User: The target is the anti-sigma factor antagonist from Phycisphaerae bacterium.

Target sequence: MTKMLQVDEVGGVIEVGFLEKNILDESNIQQVGEELNAAVEGKPTPQLILDFGNVEHLSSAALGILITMNNRVKDVGGKMCLANIRPQIFEIFKITKLDRIFTVHETAKAAREDLN

Starting minibinder sequence: SRMSVEEIKEKLRELAEENEDDDFDERVIAFMAFLLEVLERIEEGDGDEKSRAEIRDLFEQGFEEIDETGNPELREIFDEVQDAFDSQ

Computed backbone of the complex, before any changes:
């Protein structure tokens, strides 16, 4: 089983990094979803940062998983932030209006400040 | 005739604006973001075999997902992206 995410908890905030640059095939996408679910398991109001610094590409299925997790976290009163999204990917978020769905920060530091 | 990358991007922008209203479809939006990433890779590519192989893998992923969106306009746009790649 290949690990896709680096998950750390600092001061009650769950910080998630991506270990792969491209998440393209179906098994990797499923693994990402399973690891995200595990990261928030047992947390009644999760505070979550997804750090995209290593990410060069996400499949549409991976983006769908992120949207589902965002909705789940909001529904229980938690908060999910995205950080370090590369400029070319962020432009795509703006064109498709994904920047209206997600809370996006330029850096993980800014995301941590927003969660406090 | 074949559409330019910029013309394809403009069609995707128009489709995203149409989805802003009450019929927001997150699956369609996610696939549009995916297609924009594919277009960026096509524009940045030097035609080297590694870059082209990565784009072919993206198209295989797209073929598995496009019909699940249920959006015929997005299917047409997907075909235009493939034509842009094949002309490279």
């Amino acid at each position: 089983m290949t690990k896709m995410l680096q998950v750390d908890e600092v001061g009650g905030v769950i910080e998630v990094g991506f270990l792969e640059k491209n998440i393209l095939d179906e098994s990797n996408i499923q693994q990402v979803g399973e690891e995200l679910n595990a990261a928030v398991e047992g947390k009644p109001t999760p505070q979550l940062i997804l750090d995209f610094g290593n990410v060069e590409h996400l499949s549409s299925a991976a983006l769908g998983i992120l949207i589902t997790m965002n909705n789940r976290v909001k529904d229980v009163g938690g908060k999910m932030c995205l950080a370090n999204i590369r400029p070319q990917i962020f432009e795509i978020f703006k064109i498709t209006k994904l920047d209206r769905i997600f809370t996006v920060h330029e850096t993980a530091k800014a995301a941590r400040e927003d969660l406090n | 005739s074949r559409m330019s990358v910029e013309e394809i991007k403009e069609k995707l922008r128009e489709l995203a604006e149409e989805n802003e209203d009450d019929d927001f479809d997150e699956r369609v939006i996610a696939f549009m973001a995916f297609l924009l990433e594919v277009l960026e890779r096509i524009e940045e590519g030097d035609g080297d075999e590694k870059s082209r192989a990565e784009i072919r893998d993206l198209f295989e992923q797209g073929f598995e997902e496009i019909d699940e969106t249920g959006n015929p306009e997005l299917r047409e746009i997907f075909d235009e992206v493939q034509d842009a790649f094949d002309s490279q």

Model: All structures and binding effects here are computed predictions, not laboratory measurements.

User: Does E26F/E37Y in the binder leave binding unchanged?

Model: No, predicted binding drops sharply. In the starting design, binder Glu26 rests against target Ile67, while binder Glu37 touches target Ile92 and hydrogen-bonds to His57 and the Leu58 backbone. The variant cannot be placed reliably, so its contacts are unknown. The starting design remains the reference.

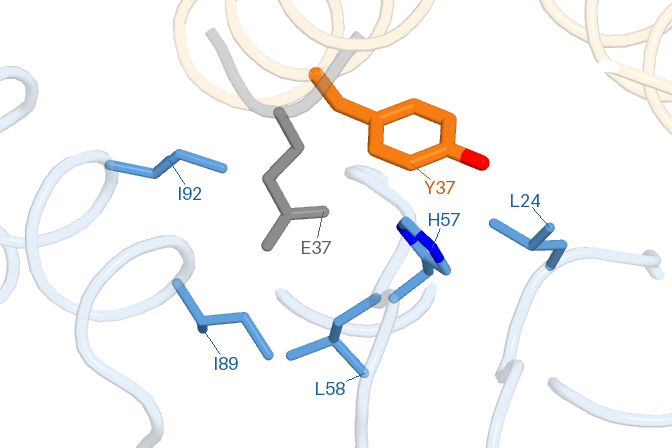
E37Y is shown near target Leu24, His57, Leu58 and Ile92, with the old side chain gray, the new one orange and target residues blue. In every panel, a dashed line is a polar contact in that particular model; the discussion ignores those that don't recur across predictions.

User: Is binding diminished in the E37F/E54R variant?

Model: Yes, it is predicted to be diminished. Phenylalanine cannot make binder Glu37's hydrogen bonds, which may matter here, while binder Glu54 has no stable contact to lose. The variant's placement is too uncertain to confirm this, and the reference stays.

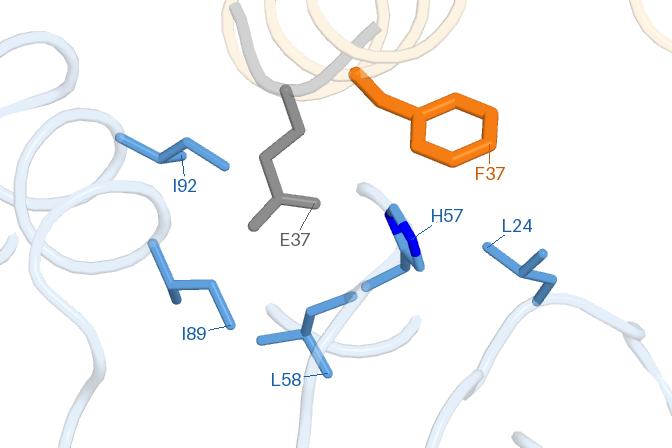
E37F is shown near target His57, Leu58, Ile89 and Ile92.

User: What happens to affinity when A30L/E54R is introduced?

Model: Predicted affinity rises, and this variant becomes the reference. Binder Ala30 only grazes the target, whereas Leu30 settles against target Leu63, Gly64 and Ile67, plausibly burying more nonpolar surface. The binder also shifts, its Glu37 gaining hydrogen bonds to target Ser60 and its Phe24 leaving target Ile101. Binder Arg54 makes no lasting contact, but neither replacement is tested alone.

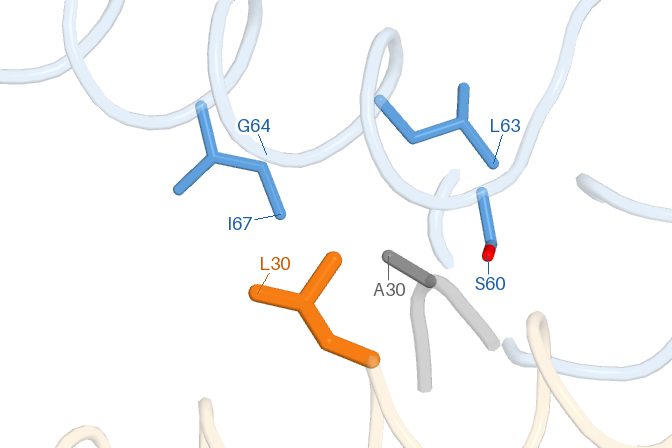
A30L is shown with target Ser60, Leu63, Gly64 and Ile67.

User: Does A16I/R41K improve complementarity at the interface?

Model: No, modelled binding worsens greatly, so the reference stands. Binder Ala16 sits against target Thr96, and binder Arg41 just brushes target Leu24. A branched isoleucine may not fit where alanine does, though with no dependable structure for the variant, that is a guess.

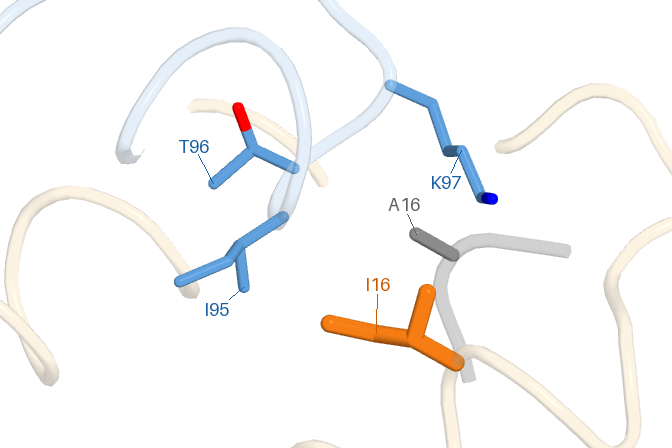
A16I is shown with target Ile95, Thr96 and Lys97.

User: Does E37F/E40I leave binding unchanged?

Model: No, predicted binding goes up, and both replacements join the reference. Binder Phe37 trades glutamate's hydrogen bonds to target Ser60 for packing against Leu58, Ser59, Ser60, Leu63, Ile89 and Ile92. Binder Glu40 hardly reaches target His57, whereas Ile40 meets target Gln88 and Ile92. Hydrogen bonds also form from binder Glu44 to target His57 and from binder Arg54 to the target's Leu24 backbone.

Nonpolar side chains probably suit this largely hydrophobic patch. Yet Phe37 fares poorly in the earlier variant lacking Leu30 and Ile40, so its value seems to depend on its neighbours.

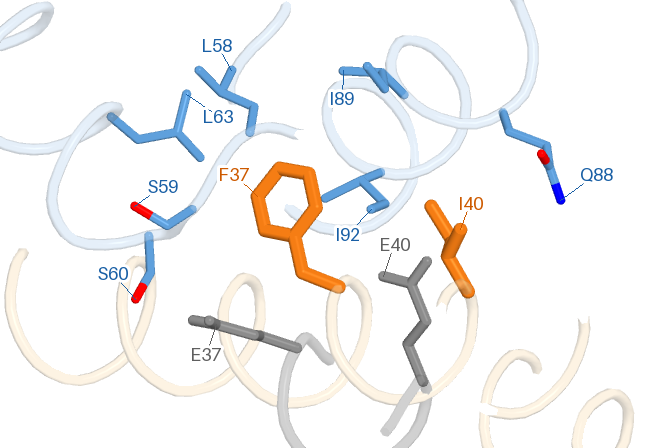
E37F/E40I is shown with target Leu58, Leu63, Gln88, Ile89 and Ile92.

User: Is binding diminished in the L30V/R54M variant?

Model: Yes, severely in the prediction, and neither replacement is kept. Binder Val30 touches target Ser60 instead of Leu63 and Gly64, perhaps being too short to reach them. Binder Met54 lies against target Leu24 and Asp25 but loses arginine's hydrogen bond. The salt bridge from binder Lys9 to target Glu91 also disappears.

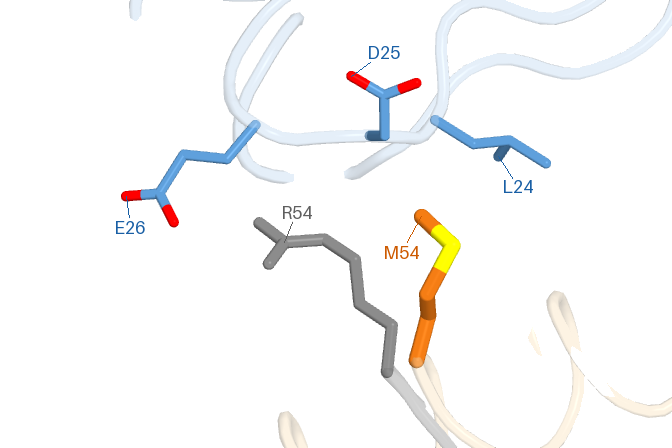
R54M is shown with target Leu24, Asp25 and Glu26.

User: What happens to affinity with F24D/E44Q/R54I?

Model: Computed affinity falls steeply, and the reference holds. There, binder Phe24 skims target Thr96 and Lys97, while binder Glu44 and Arg54 hydrogen-bond to the target. Isoleucine cannot reproduce arginine's bond, but the variant has no trustworthy placement, leaving the cause open.

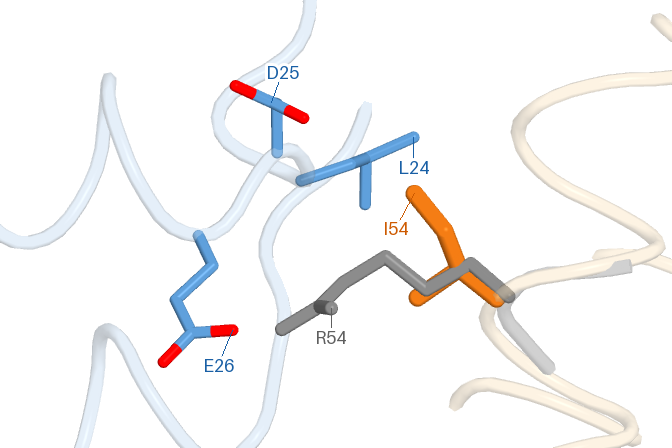
R54I is shown with target Leu24, Asp25 and Glu26, the variant overlaid on the earlier design's pose.

User: Does K9I/E26I/R54K improve complementarity?

Model: No, binding is expected to be much worse, so the variant is dropped. Binder Lys9 pairs with target Glu91 and leans on Ile95, whereas Ile9 loses the salt bridge and most of that packing. Binder Ile26 retains contact with target Ile67, and binder Lys54 exchanges the backbone hydrogen bond for a salt bridge to target Asp25. Losing Lys9 is a plausible cause, though not an isolated one.

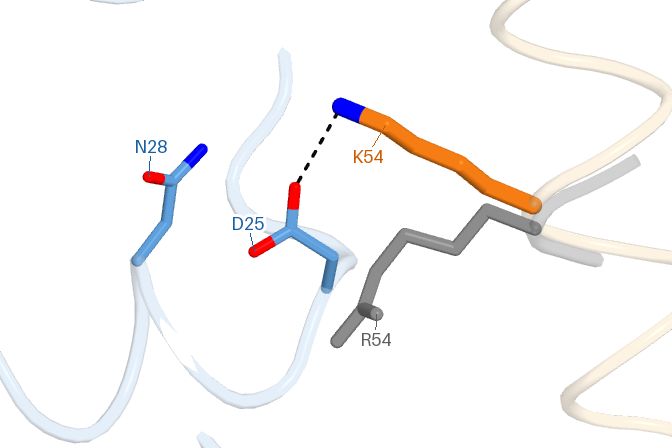
R54K is shown with target Asp25 and Asn28, the old binder overlaid on the new pose.

User: Does F34Y/E44P leave binding unchanged?

Model: No, predicted binding goes down, and the reference stays. Either ring at binder position 34 only grazes target Ser60. Binder Pro44 touches target Leu24 in place of glutamate's hydrogen bond to His57, and binder Arg54 loses its bond too. Proline lacks a backbone amide hydrogen and may disturb the binder's second helix.

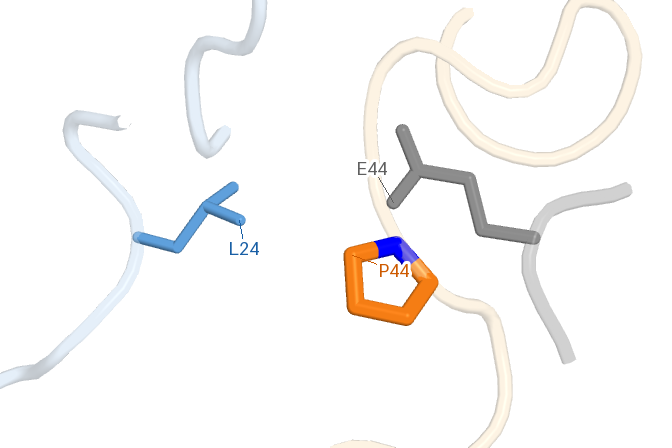
E44P is shown with target Leu24, the old binder overlaid on the new pose.

User: Is binding diminished in the F34H/F59L/I66V variant?

Model: No, it is greatly enhanced in the prediction, making this the reference. Binder His34, like the phenylalanine before it, scarcely meets target Ser60, and positions 59 and 66 in the binder's third helix have no stable target contact before or after. Binder Phe24 regains target Ile101, while binder Arg54 loses its hydrogen bond. These contacts do not explain so large a gain; altered packing within the binder is one possibility.

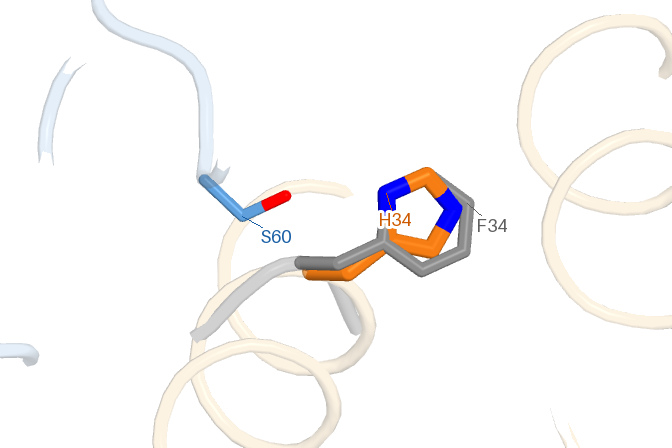
F34H is shown with target Ser60.

User: What happens to affinity when R41F/E65M is introduced?

Model: Predicted affinity holds about steady, so the reference is retained. Binder Phe41 keeps arginine's contact with target His57 and adds Leu24. Binder Met65 brushes target Ser60, to which binder His34 now hydrogen-bonds, while binder Leu30 loses touch with it. Added contacts need not bring a net gain.

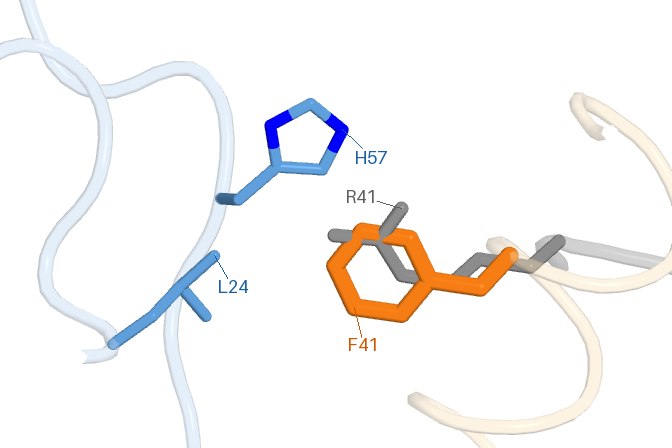
R41F is shown with target Leu24 and His57.

User: Does E60A/F63R/D67E improve complementarity?

Model: No, modelled binding is essentially unchanged, and the variant is not carried forward. These positions in the binder's third helix make no persistent target contact in either form, which probably explains the tolerance.

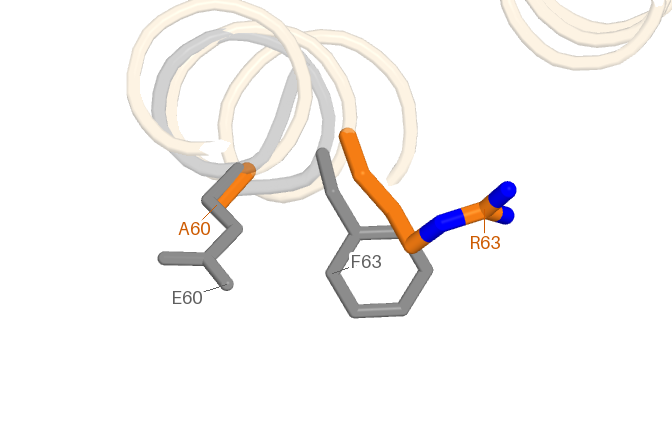
E60A/F63R is shown, with no target residue near enough to draw.

User: Does L36Y/F37M leave binding unchanged?

Model: No, predicted binding goes far down, and the reference stands. Binder Tyr36 keeps leucine's contacts with target Ile92 and Ile95 and reaches Glu91, while binder Lys9 loses its hold on Glu91 and Ile95. Binder Met37 gains target His57 and Ile89 but gives up Ser59 and Leu63. Tyrosine may crowd out the lysine, or methionine may fill the patch less well than phenylalanine.

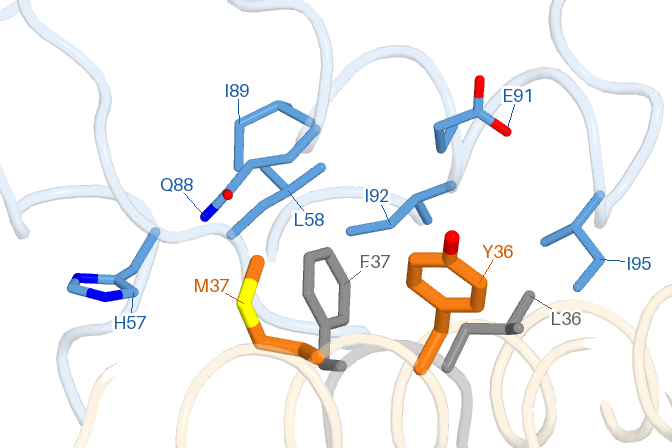
L36Y/F37M is shown with target His57, Leu58, Glu91, Ile92 and Ile95.

User: Is binding diminished in the F24L/D83R variant?

Model: No, it is predicted to be about the same, and the reference stays. Leucine at binder loop position 24 loses phenylalanine's contact with target Ile101, suggesting that contact is dispensable. Binder position 83, in the fourth helix, engages the target in neither form.

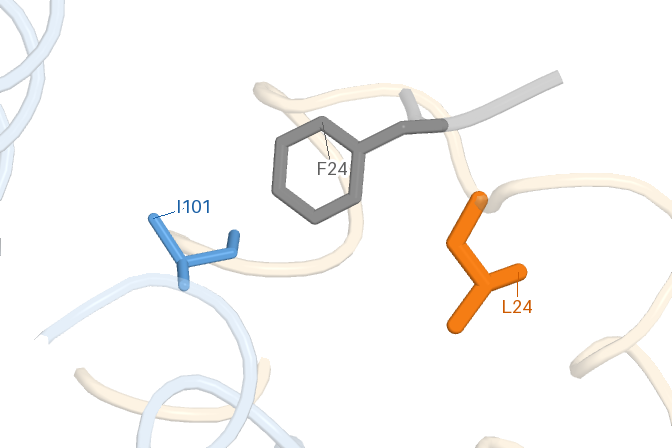
F24L is shown with target Ile101.

User: What happens to affinity with K9Y/E20Q/L30M?

Model: Computed affinity falls, so none of these is kept. The salt bridges from binder Lys9 to target Glu91 and from binder Glu20 to target Arg100 vanish; Tyr9 merely skims target Gln88, and Gln20 rests on target Lys97. Binder Met30 keeps target Ser60 and Leu63 but loses Gly64. Lost charge pairing may contribute, even though binder Arg13 takes over the bridge to Glu91.

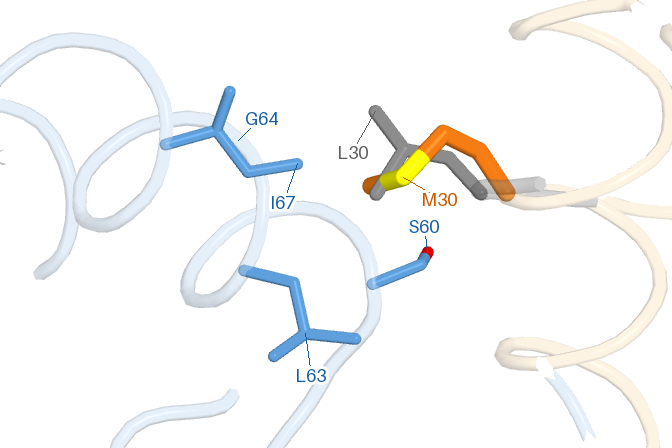
L30M is shown with target Ser60, Leu63, Gly64 and Ile67.

User: Does K9Q/F37Y improve complementarity?

Model: No, predicted binding worsens drastically, and the reference holds. Binder Gln9 loses lysine's target contacts. Binder Tyr37 leaves target Leu63 and Ile92 for Leu24 and His57, perhaps because its hydroxyl is costly to bury among nonpolar residues. The salt bridge from binder Glu17 to target Lys97 also breaks. Either replacement could be responsible.

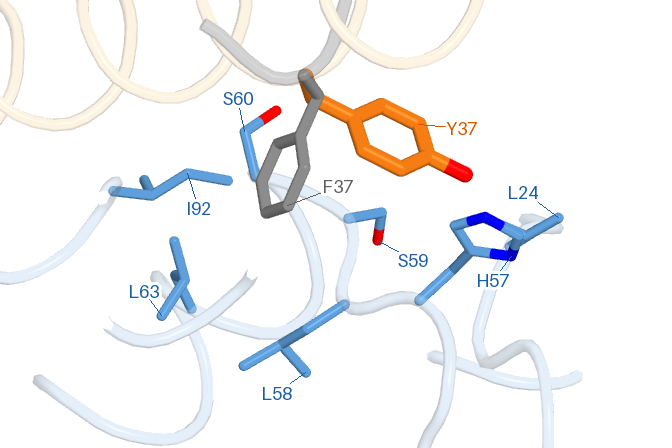
F37Y is shown with target Leu24, His57, Leu58, Leu63 and Ile92.

User: Does R13I/F37W leave binding unchanged?

Model: No, modelled binding drops a long way, and the variant is set aside. Binder Ile13 touches target Ile95, as arginine does. Binder Trp37 hydrogen-bonds to the target's Leu58 backbone but loses Ser59 and Leu63, and binder Glu17 again parts from target Lys97. The larger ring may fit poorly, although its effect is not separated from that of R13I.

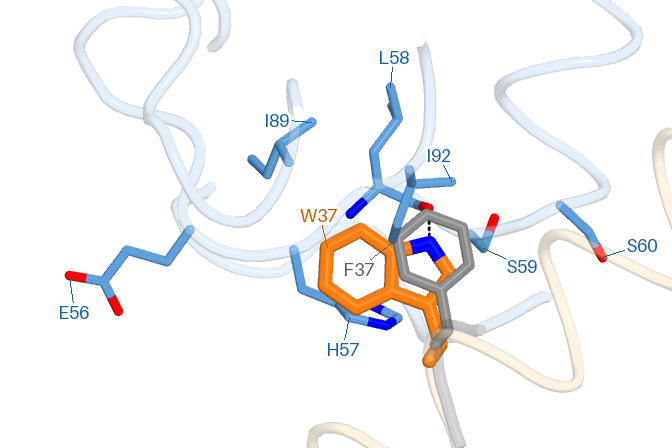
F37W is shown with target His57, Leu58, Ile89 and Ile92.

User: Which design is best overall?

Model: The one carrying A30L/F34H/E37F/E40I/E54R/F59L/I66V, which has a confidently modelled interface and is predicted to bind far better than the start.

Its sequence: SRMSVEEIKEKLRELAEENEDDDFDERVILFMAHLLFVLIRIEEGDGDEKSRARIRDLLEQGFEEVDETGNPELREIFDEVQDAFDSQ

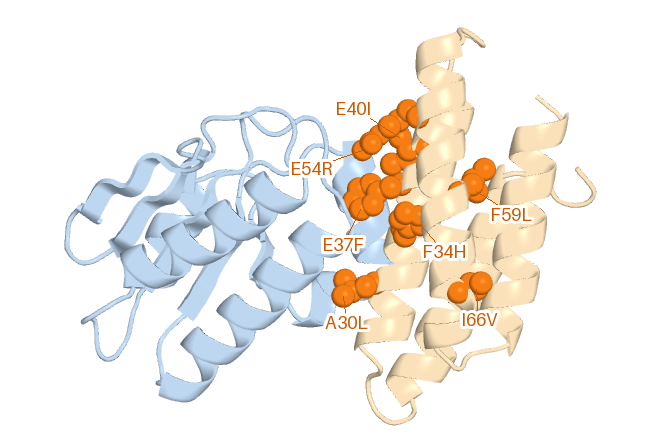
The final complex is shown with the target pale blue, the binder pale orange and side chains that differ from the start as orange spheres.

User: What does this target want from a binder?

Model: The predictions favor a nonpolar face on the binder's second helix: Leu30 against target Leu63 and Gly64, Leu36 against target Ile92 and Ile95, Phe37 among target Leu58, Leu63 and Ile92, and Ile40 against target Gln88 and Ile92. On the first helix, they favor a small Ala16 beside target Thr96 and complementary charges, with binder Lys9, Glu17 and Glu20 facing target Glu91, Lys97 and Arg100, respectively. Binder His34, Leu59 and Val66 are favored as a group, for unclear reasons.

They argue against removing the binder's charge at 9, enlarging 16, using valine or methionine at 30, or putting proline at 44. Methionine, tyrosine and tryptophan at 37 are also disfavored, and each loses contact with target Leu63. Because every variant combines replacements, these single-position preferences remain inferences.